A tryptophan stands out from a helix of our target, a bacterial toxin, and the starting nanobody gathers several side chains around it. Every structure and binding effect described here is computed; none has been measured.

Target sequence: MSSPEAPRRIALSPRAKQDFIDILRYTGETWGQEQLHAYRNKLDGALQRIARNPSIGNRAPELPETHRLYFAGSHVIVYRAQDSSIALVRILHQRMSLTRHL

Starting binder sequence: EVQLVESGGGVVQPGGSLRLSCAASGFTFNRYAMYWYRQAAGIERELIASIDSDGFALYVDSVKGRFTISRDNSENTMYLQMNSLRAEDTGLYYCAAGGPVYYPDPDYWGQGTLVTVSS

In silico complex, binder last:
Amino acid sequence: MSSPEAPRRIALSPRAKQDFIDILRYTGETWGQEQLHAYRNKLDGALQRIARNPSIGNRAPELPETHRLYFAGSHVIVYRAQDSSIALVRILHQRMSLTRHL
Amino acid sequence: EVQLVESGGGVVQPGGSLRLSCAASGFTFNRYAMYWYRQAAGIERELIASIDSDGFALYVDSVKGRFTISRDNSENTMYLQMNSLRAEDTGLYYCAAGGPVYYPDPDYWGQGTLVTVSS
């Protein structure tokens, strides 16, 4: 069994990287630095949970079979599990159309 | 049809408290982030607090430490406890649901409840 101290690698797509930047910018501008750090820690925790158990996310009929959704508060993490890594596809707001934004 | 109905507004003295409620219906409440906005006369509506489906709350600096957002998913109700009220807190308070990550653009809005803080 895999060690919980050695999570699988997470690879961010260019769009997922930009999503993360935009979320952090908006959060800092709106809620301030203390709450930015708290919310970033919440998102980082969600990524760590996915890395330890890639099957934790739900499949959805509007997504390809390889994709899963993990709900992290106001955001949905869209990812694919790969053999030794997690490909992060997008980080979207819960009400955004998944088809339109993928 | 989605409905958001605010209540609990009123006239209160500086330093006083009010508790606002937002009763929600017509959607799966426990899956949505919820928001409080306020609007003073002559200015744009401003976001003041959010609470996600997990209960994680965020506040703007002007209300942090004085206001507490909460939700009761069994009653489809969100609350805003407002303590240590100041004259600048006067305004119309709206609850809202949903919206995209980068710009608050909630899908649904209440009609607002008026809070007046005056001596």

Numbering runs sequentially along each chain, not by an antibody scheme. The tryptophan is target Trp31, met by binder Leu47, Ser50, Leu58 and Val60. Of the binder's three variable loops, CDR2 engages target Lys42 and its neighbours, CDR1 reaches target His93 and Arg95, and CDR3 spans target Asp19, Tyr26 and Met96. Each mutant is made from, and compared with, the best design so far, called the reference.

## Mutant 1: position 100

What happens when p.Pro100Ser replaces a rigid CDR3 residue with a small polar one?

Prediction: It is expected to hurt, so the reference stays. Proline only grazes target His93 and Met96, yet the mutant cannot be placed reliably on the toxin. In this version of the loop, the ring may help hold a useful shape.

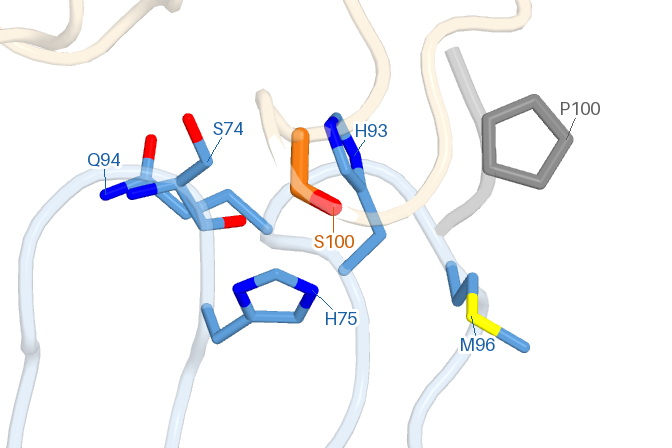
Binder p.Pro100Ser is overlaid on the reference pose near target His93 and Met96, with the old side chain gray, the new one orange and target residues blue. The close-ups each come from a single predicted structure, whose polar contacts are dashed; only those that persist from model to model count as bonds in the text.

## Mutant 2: positions 100 and 102

How does a greasier CDR3, with p.Pro100Leu and p.Tyr102Phe, fare?

Prediction: The modelled interaction gets weaker, and no trustworthy arrangement emerges. Leucine removes the proline's constraint, while phenylalanine lacks the hydroxyl with which binder Tyr102 can hydrogen-bond to target Asp19. Either loss could matter, and neither substitution is kept.

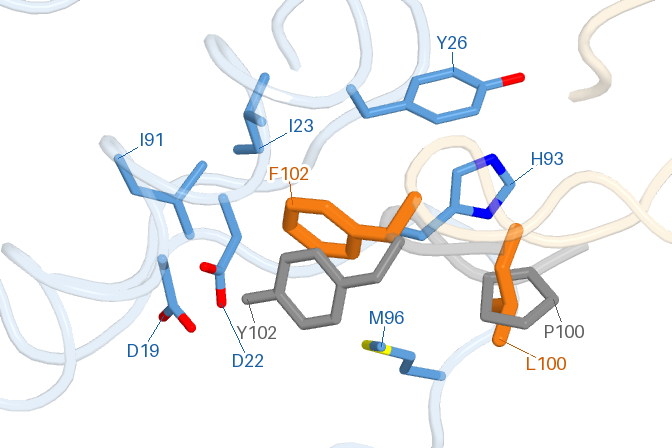
Binder p.Pro100Leu and p.Tyr102Phe appear with target Asp19, Asp22, His93 and Met96.

## Mutant 3: positions 50 and 56

What if CDR2 gains a methyl through p.Ser50Thr and a hydroxyl through p.Phe56Tyr?

Prediction: The pair is expected to hurt and is dropped. Binder Ser50 rests against target Trp31, and binder Phe56 against target Ala38, Tyr39 and Lys42. The mutant's placement is uncertain, perhaps because one or both spots have little spare room.

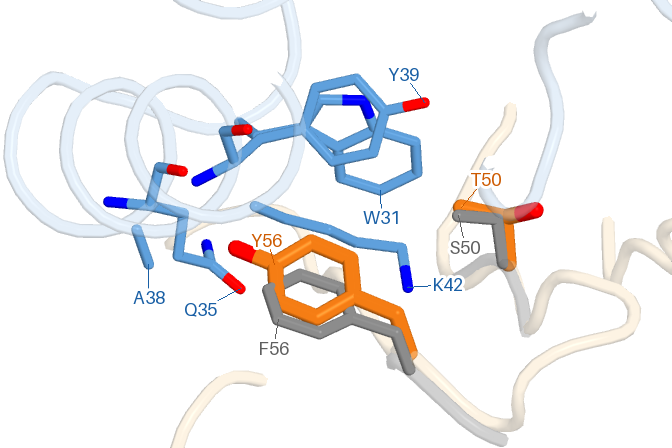
Binder p.Ser50Thr and p.Phe56Tyr are overlaid on the reference pose beside target Trp31, Ala38, Tyr39 and Lys42.

## Mutant 4: position 101

What follows when p.Val101Gly removes a CDR3 side chain?

Prediction: The modelled interaction gets stronger, making this the new reference. Valine leans on target Met96, whereas glycine merely brushes target His93. These contacts do not explain the gain; glycine may permit a backbone shape that branched valine resists.

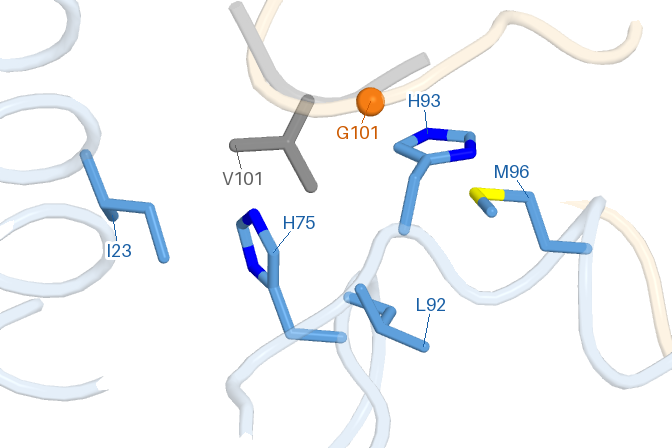
Binder p.Val101Gly is shown with target His93 and Met96.

## Mutant 5: positions 54 and 103

What do we get from p.Asp54Glu in CDR2 together with p.Tyr103Met in CDR3?

Prediction: Together they are expected to help, and both carry forward. The longer acid keeps the salt bridge to target Lys42 and lies against target Gly73 instead of hydrogen-bonding to its backbone. Methionine, like tyrosine, contacts target Tyr26. In CDR1, binder Phe27 and Tyr32 newly meet target Met96, which may contribute.

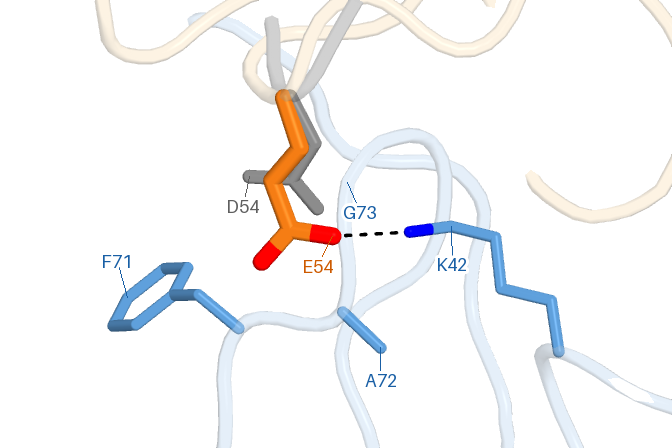
Binder p.Asp54Glu appears beside target Lys42 and Gly73.

## Mutant 6: position 100

With glycine now next door, how does p.Pro100Ser behave?

Prediction: The modelled interaction gets much weaker, so proline stays. Serine turns a faint contact with target His93 into a hydrogen bond, but the binder shifts. CDR1 loses contacts with target Gln94 and Met96, and binder Asp61 approaches the like-charged target Glu34. These costs plausibly outweigh the new hydrogen bonding.

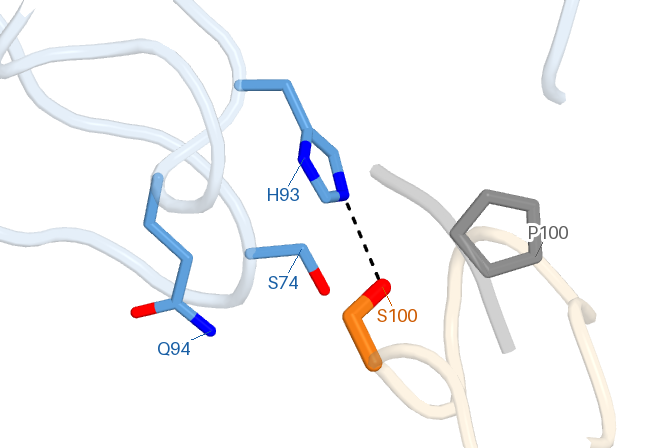
Binder p.Pro100Ser is shown near target Ser74, His93 and Gln94, with the old binder overlaid on the new pose.

## Mutant 7: positions 103 and 106

What if p.Met103Ser and p.Pro106Tyr move bulk further along CDR3?

Prediction: This is expected to help greatly, and the mutant becomes the reference. Serine gives up methionine's contact with target Tyr26. Tyrosine settles against target Arg95, where proline had no lasting partner, and an aromatic face suits arginine's flat, charged end. The binder also shifts, bringing its Tyr32 onto target Phe71 and its Ala33 backbone into a hydrogen bond with target Gln94. The credit belongs to the pair.

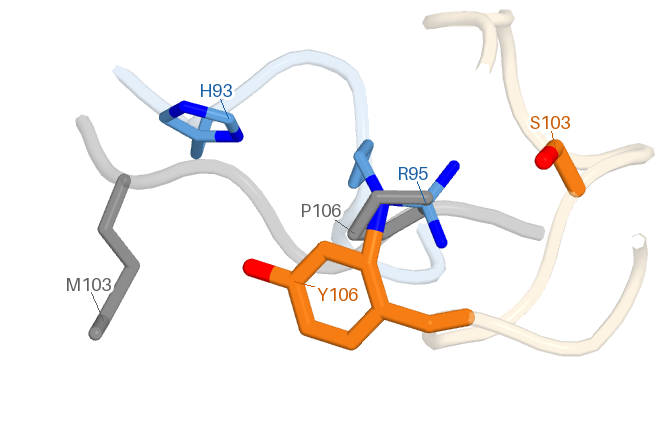
Binder p.Met103Ser and p.Pro106Tyr appear with target His93 and Arg95, the old binder overlaid on the new pose.

## Mutant 8: position 100

What does p.Pro100Ser do in this shifted arrangement?

Prediction: Little change is expected, and the reference stands. Proline now lies against target Phe71, while serine finds no steady partner, and binder Tyr35 loses its packing against target Ser74. The proline's value seems to depend on the surrounding loop.

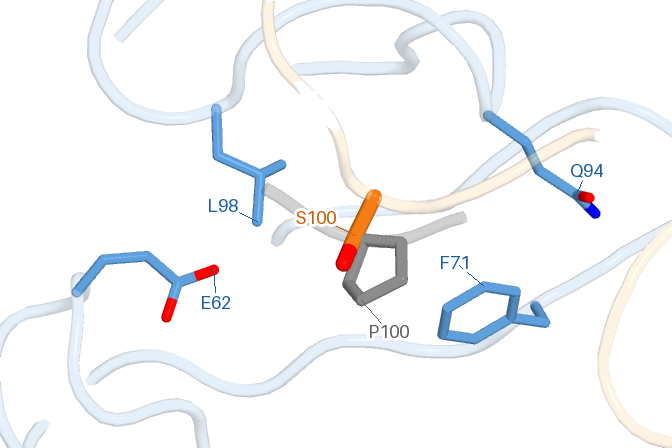
Binder p.Pro100Ser is shown with target Phe71, Gln94 and Leu98.

## Mutant 9: positions 50 and 52

Suppose p.Ser50Asp and p.Asp52Leu relocate a negative charge within CDR2: what then?

Prediction: The modelled interaction weakens sharply, and both are discarded. No dependable complex results. Leucine cannot replace binder Asp52's salt bridge to target Lys42, and the new aspartate would press a charge against target Trp31, where neutral serine sits. Either could be costly.

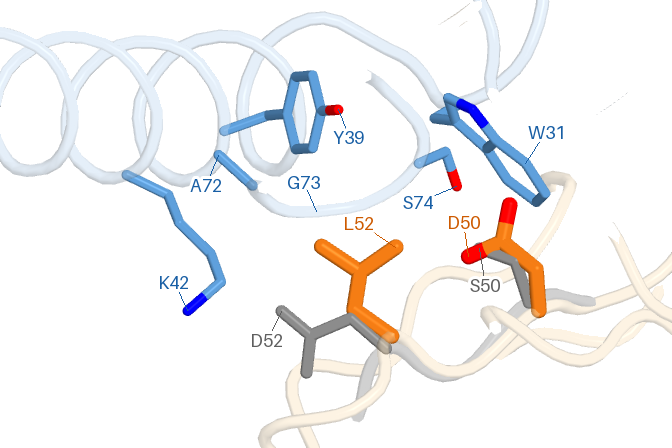
Binder p.Ser50Asp and p.Asp52Leu are overlaid on the reference pose near target Trp31, Lys42 and Gly73.

## Mutant 10: position 56

What does p.Phe56Tyr do by itself?

Prediction: It is expected to hurt badly, so phenylalanine remains. A single added hydroxyl leaves the binder's position unresolved. The original ring lies across target Ala38, Tyr39 and Lys42, where a polar tip may lack either space or a hydrogen-bonding partner.

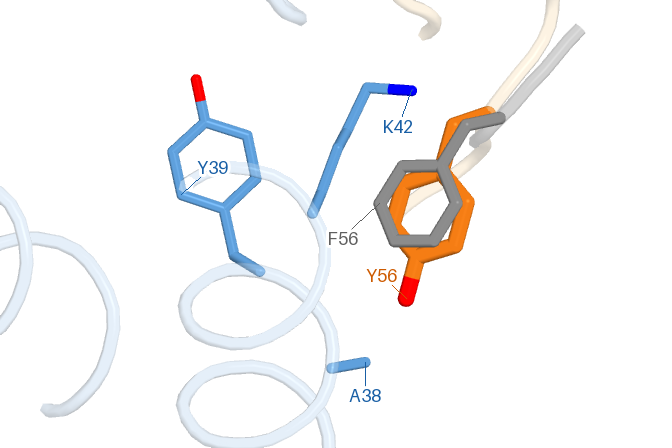
Binder p.Phe56Tyr appears with target Ala38, Tyr39 and Lys42.

## Mutant 11: positions 56 and 102

How about a smaller CDR2 side chain, p.Phe56Val, alongside p.Tyr102Glu in CDR3?

Prediction: The modelled interaction gets far weaker, with no reliable placement, and the reference holds. Binder Tyr102 has no stable target contact by now, so suspicion falls on valine covering less of the target helix than phenylalanine does. The added charge cannot be excluded, however.

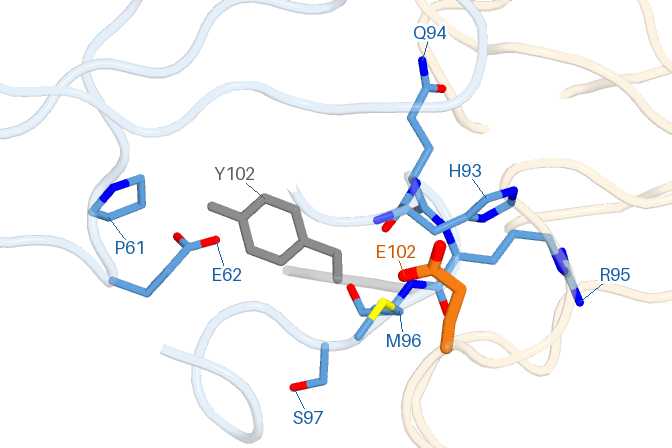
Binder p.Tyr102Glu is overlaid on the reference pose near target Glu62, Arg95 and Ser97.

## Mutant 12: positions 58 and 106

What happens if CDR2 gains a ring through p.Leu58Tyr while CDR3 loses one through p.Tyr106Thr?

Prediction: The exchange is expected to hurt severely and is not kept. How this mutant sits is unclear. Tyrosine may crowd leucine's niche among target Trp31, Gln35 and Tyr39, while threonine offers target Arg95 no aromatic face.

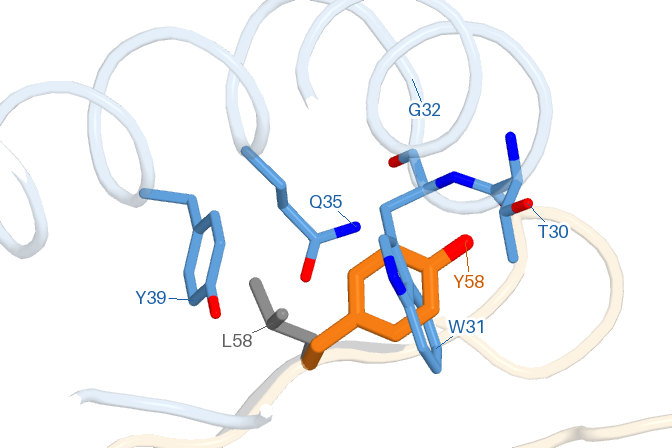
Binder p.Leu58Tyr is overlaid on the reference pose beside target Trp31, Gln35 and Tyr39.

## Mutant 13: position 98

What comes of placing an acid early in CDR3 with p.Gly98Asp?

Prediction: A much weaker modelled interaction results, so glycine stays. Glycine skims target Gln94 and Arg95, and although aspartate might seem a partner for that arginine, no convincing complex appears. The position may need glycine's small size or backbone freedom.

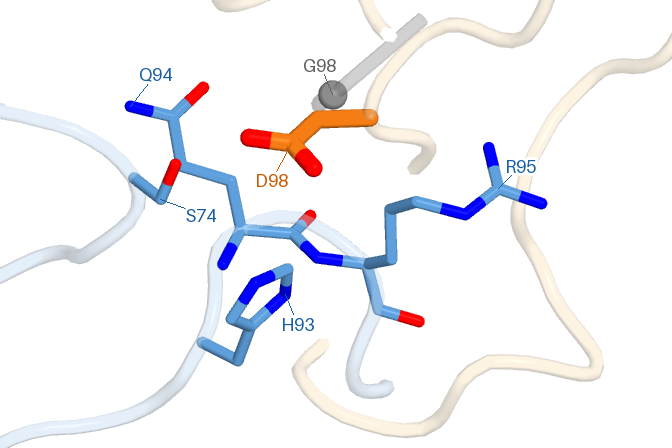
Binder p.Gly98Asp is overlaid on the reference pose near target His93, Gln94 and Arg95.

## Mutant 14: positions 97 and 102

How does CDR3 respond to p.Ala97Ser with p.Tyr102Leu?

Prediction: The modelled interaction stays about level, and neither is adopted. Serine preserves alanine's backbone hydrogen bond to target Arg95, and leucine's backbone bonds to that arginine too. Binder Gly99, though, loses its backbone bond to target Gln94, so gains and losses may cancel.

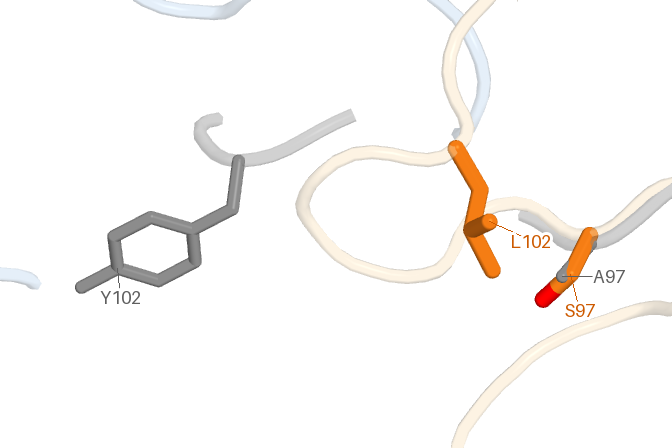
Binder p.Ala97Ser and p.Tyr102Leu are shown with the old binder overlaid on the new pose and no target residue close enough to draw.

## Mutant 15: positions 102 and 103

What about large neighbours in CDR3, from p.Tyr102Arg and p.Ser103Tyr?

Prediction: They are expected to make little difference, leaving the reference unchanged. Arginine, like the tyrosine it replaces, finds no lasting partner, and binder position 103 trades a glancing touch on target Arg95 for one on target Ser97. Binder Asp105 gains hydrogen bonds to the target without evident benefit.

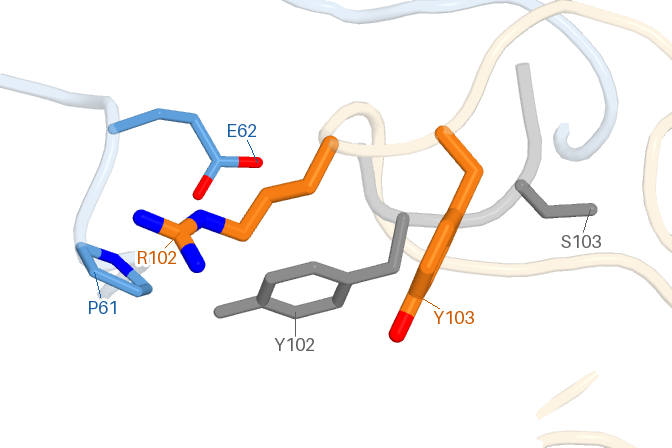
Binder p.Tyr102Arg and p.Ser103Tyr appear with target Pro61 and Glu62.

## Mutant 16: positions 57 and 104

Where do p.Ala57Thr in CDR2 and p.Pro104Arg in CDR3 take us?

Prediction: The modelled interaction gets stronger, and both join the reference. Threonine, like alanine, only grazes target Gln35, and arginine loses proline's faint contacts with target Arg95 and Arg100. The benefit may be indirect, since the backbone of binder Tyr106 gains a hydrogen bond to target Arg95.

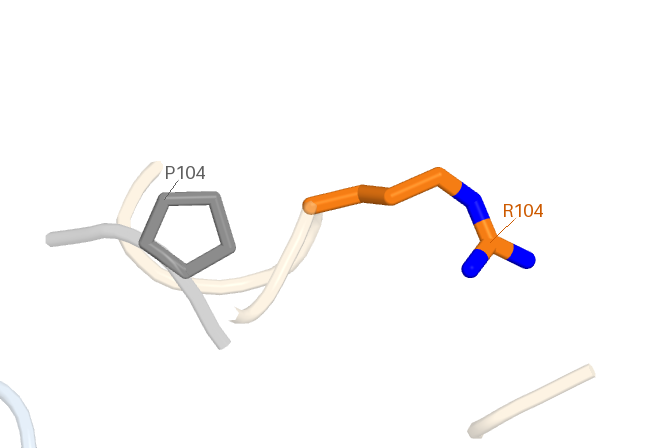
Binder p.Pro104Arg is shown with the old binder overlaid on the new pose and no target residue near enough to draw.

## Mutant 17: positions 56 and 101

What if p.Phe56Ile and p.Gly101Thr put branched side chains into CDR2 and CDR3?

Prediction: They are expected to hurt greatly and are set aside. The mutant has no credible placement. Isoleucine lacks the flat ring that covers target Ala38, Tyr39 and Lys42, and threonine may disturb the backbone hydrogen bonds that binder Gly101 now makes with target Ser97 and Leu98.

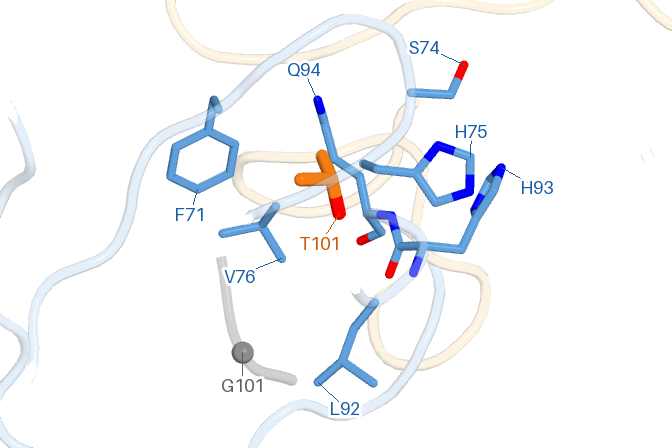
Binder p.Gly101Thr is overlaid on the reference pose near target Phe71, His93 and Gln94.

## Mutant 18: positions 100 and 102

What does loosening CDR3 with p.Pro100Ser and p.Tyr102Gly do?

Prediction: The modelled interaction is roughly unchanged, and the reference stays. Both old residues touch the target only lightly. Serine nestles against target Val76 and Leu98 and hydrogen-bonds to the backbone of target His93 and Gln94, while the new glycine bonds to target Ser97. Binder Gly101 loses its backbone bonds, possibly offsetting these gains.

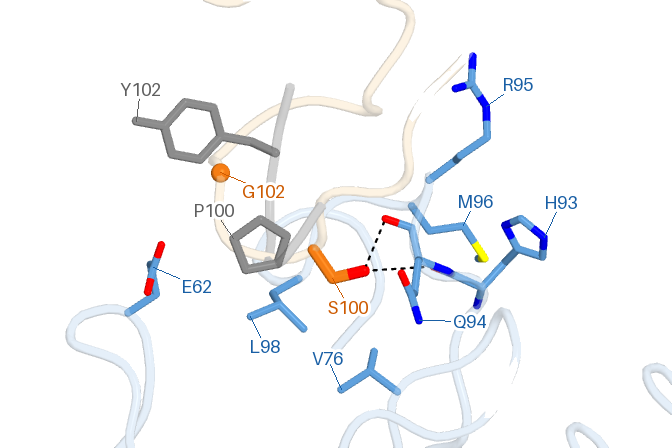
Binder p.Pro100Ser and p.Tyr102Gly appear with target Val76, His93, Gln94 and Leu98.

## The resulting design

Mutant 16 is the best overall, with a predicted interaction far stronger than the starting design's. Relative to the start, it carries p.Asp54Glu, p.Ala57Thr, p.Val101Gly, p.Tyr103Ser, p.Pro104Arg and p.Pro106Tyr.

Final binder sequence: EVQLVESGGGVVQPGGSLRLSCAASGFTFNRYAMYWYRQAAGIERELIASIDSEGFTLYVDSVKGRFTISRDNSENTMYLQMNSLRAEDTGLYYCAAGGPGYSRDYDYWGQGTLVTVSS

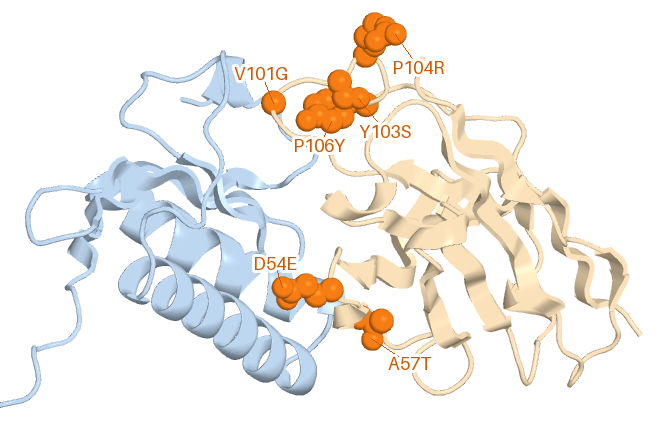
The whole final complex shows the target in pale blue and the binder in pale orange, with side chains that differ from the start as orange spheres.

What, then, does this toxin want from a binder? Along its helices, the predictions favor a close, largely nonpolar fit: binder Leu47, Leu58, Val60 and small, neutral Ser50 around target Trp31, and binder Phe56 across target Ala38, Tyr39 and Lys42. Complementary charges border this patch. Binder Asp52 and Glu54 pair with target Lys42, that glutamate also reaches target Arg49, and binder Lys64 meets target Glu34.

Along target His93 to Leu98, the predictions favor backbone hydrogen bonds from binder Ala33, Ala97, Gly99 and Gly101, with glycine preferred at binder positions 98 and 101. An aromatic residue at binder position 106 appears to suit target Arg95, although it is never changed alone. Binder positions 100, 102 and 103 look more tolerant once the loop has shifted.

The clearest things to avoid are a hydroxyl on binder Phe56 and an aspartate in place of binder Gly98. With less certainty, because the substitutions come in pairs, the predictions also disfavor branched aliphatic residues at binder position 56, charge or extra bulk beside target Trp31, and loss of the acid at binder position 52.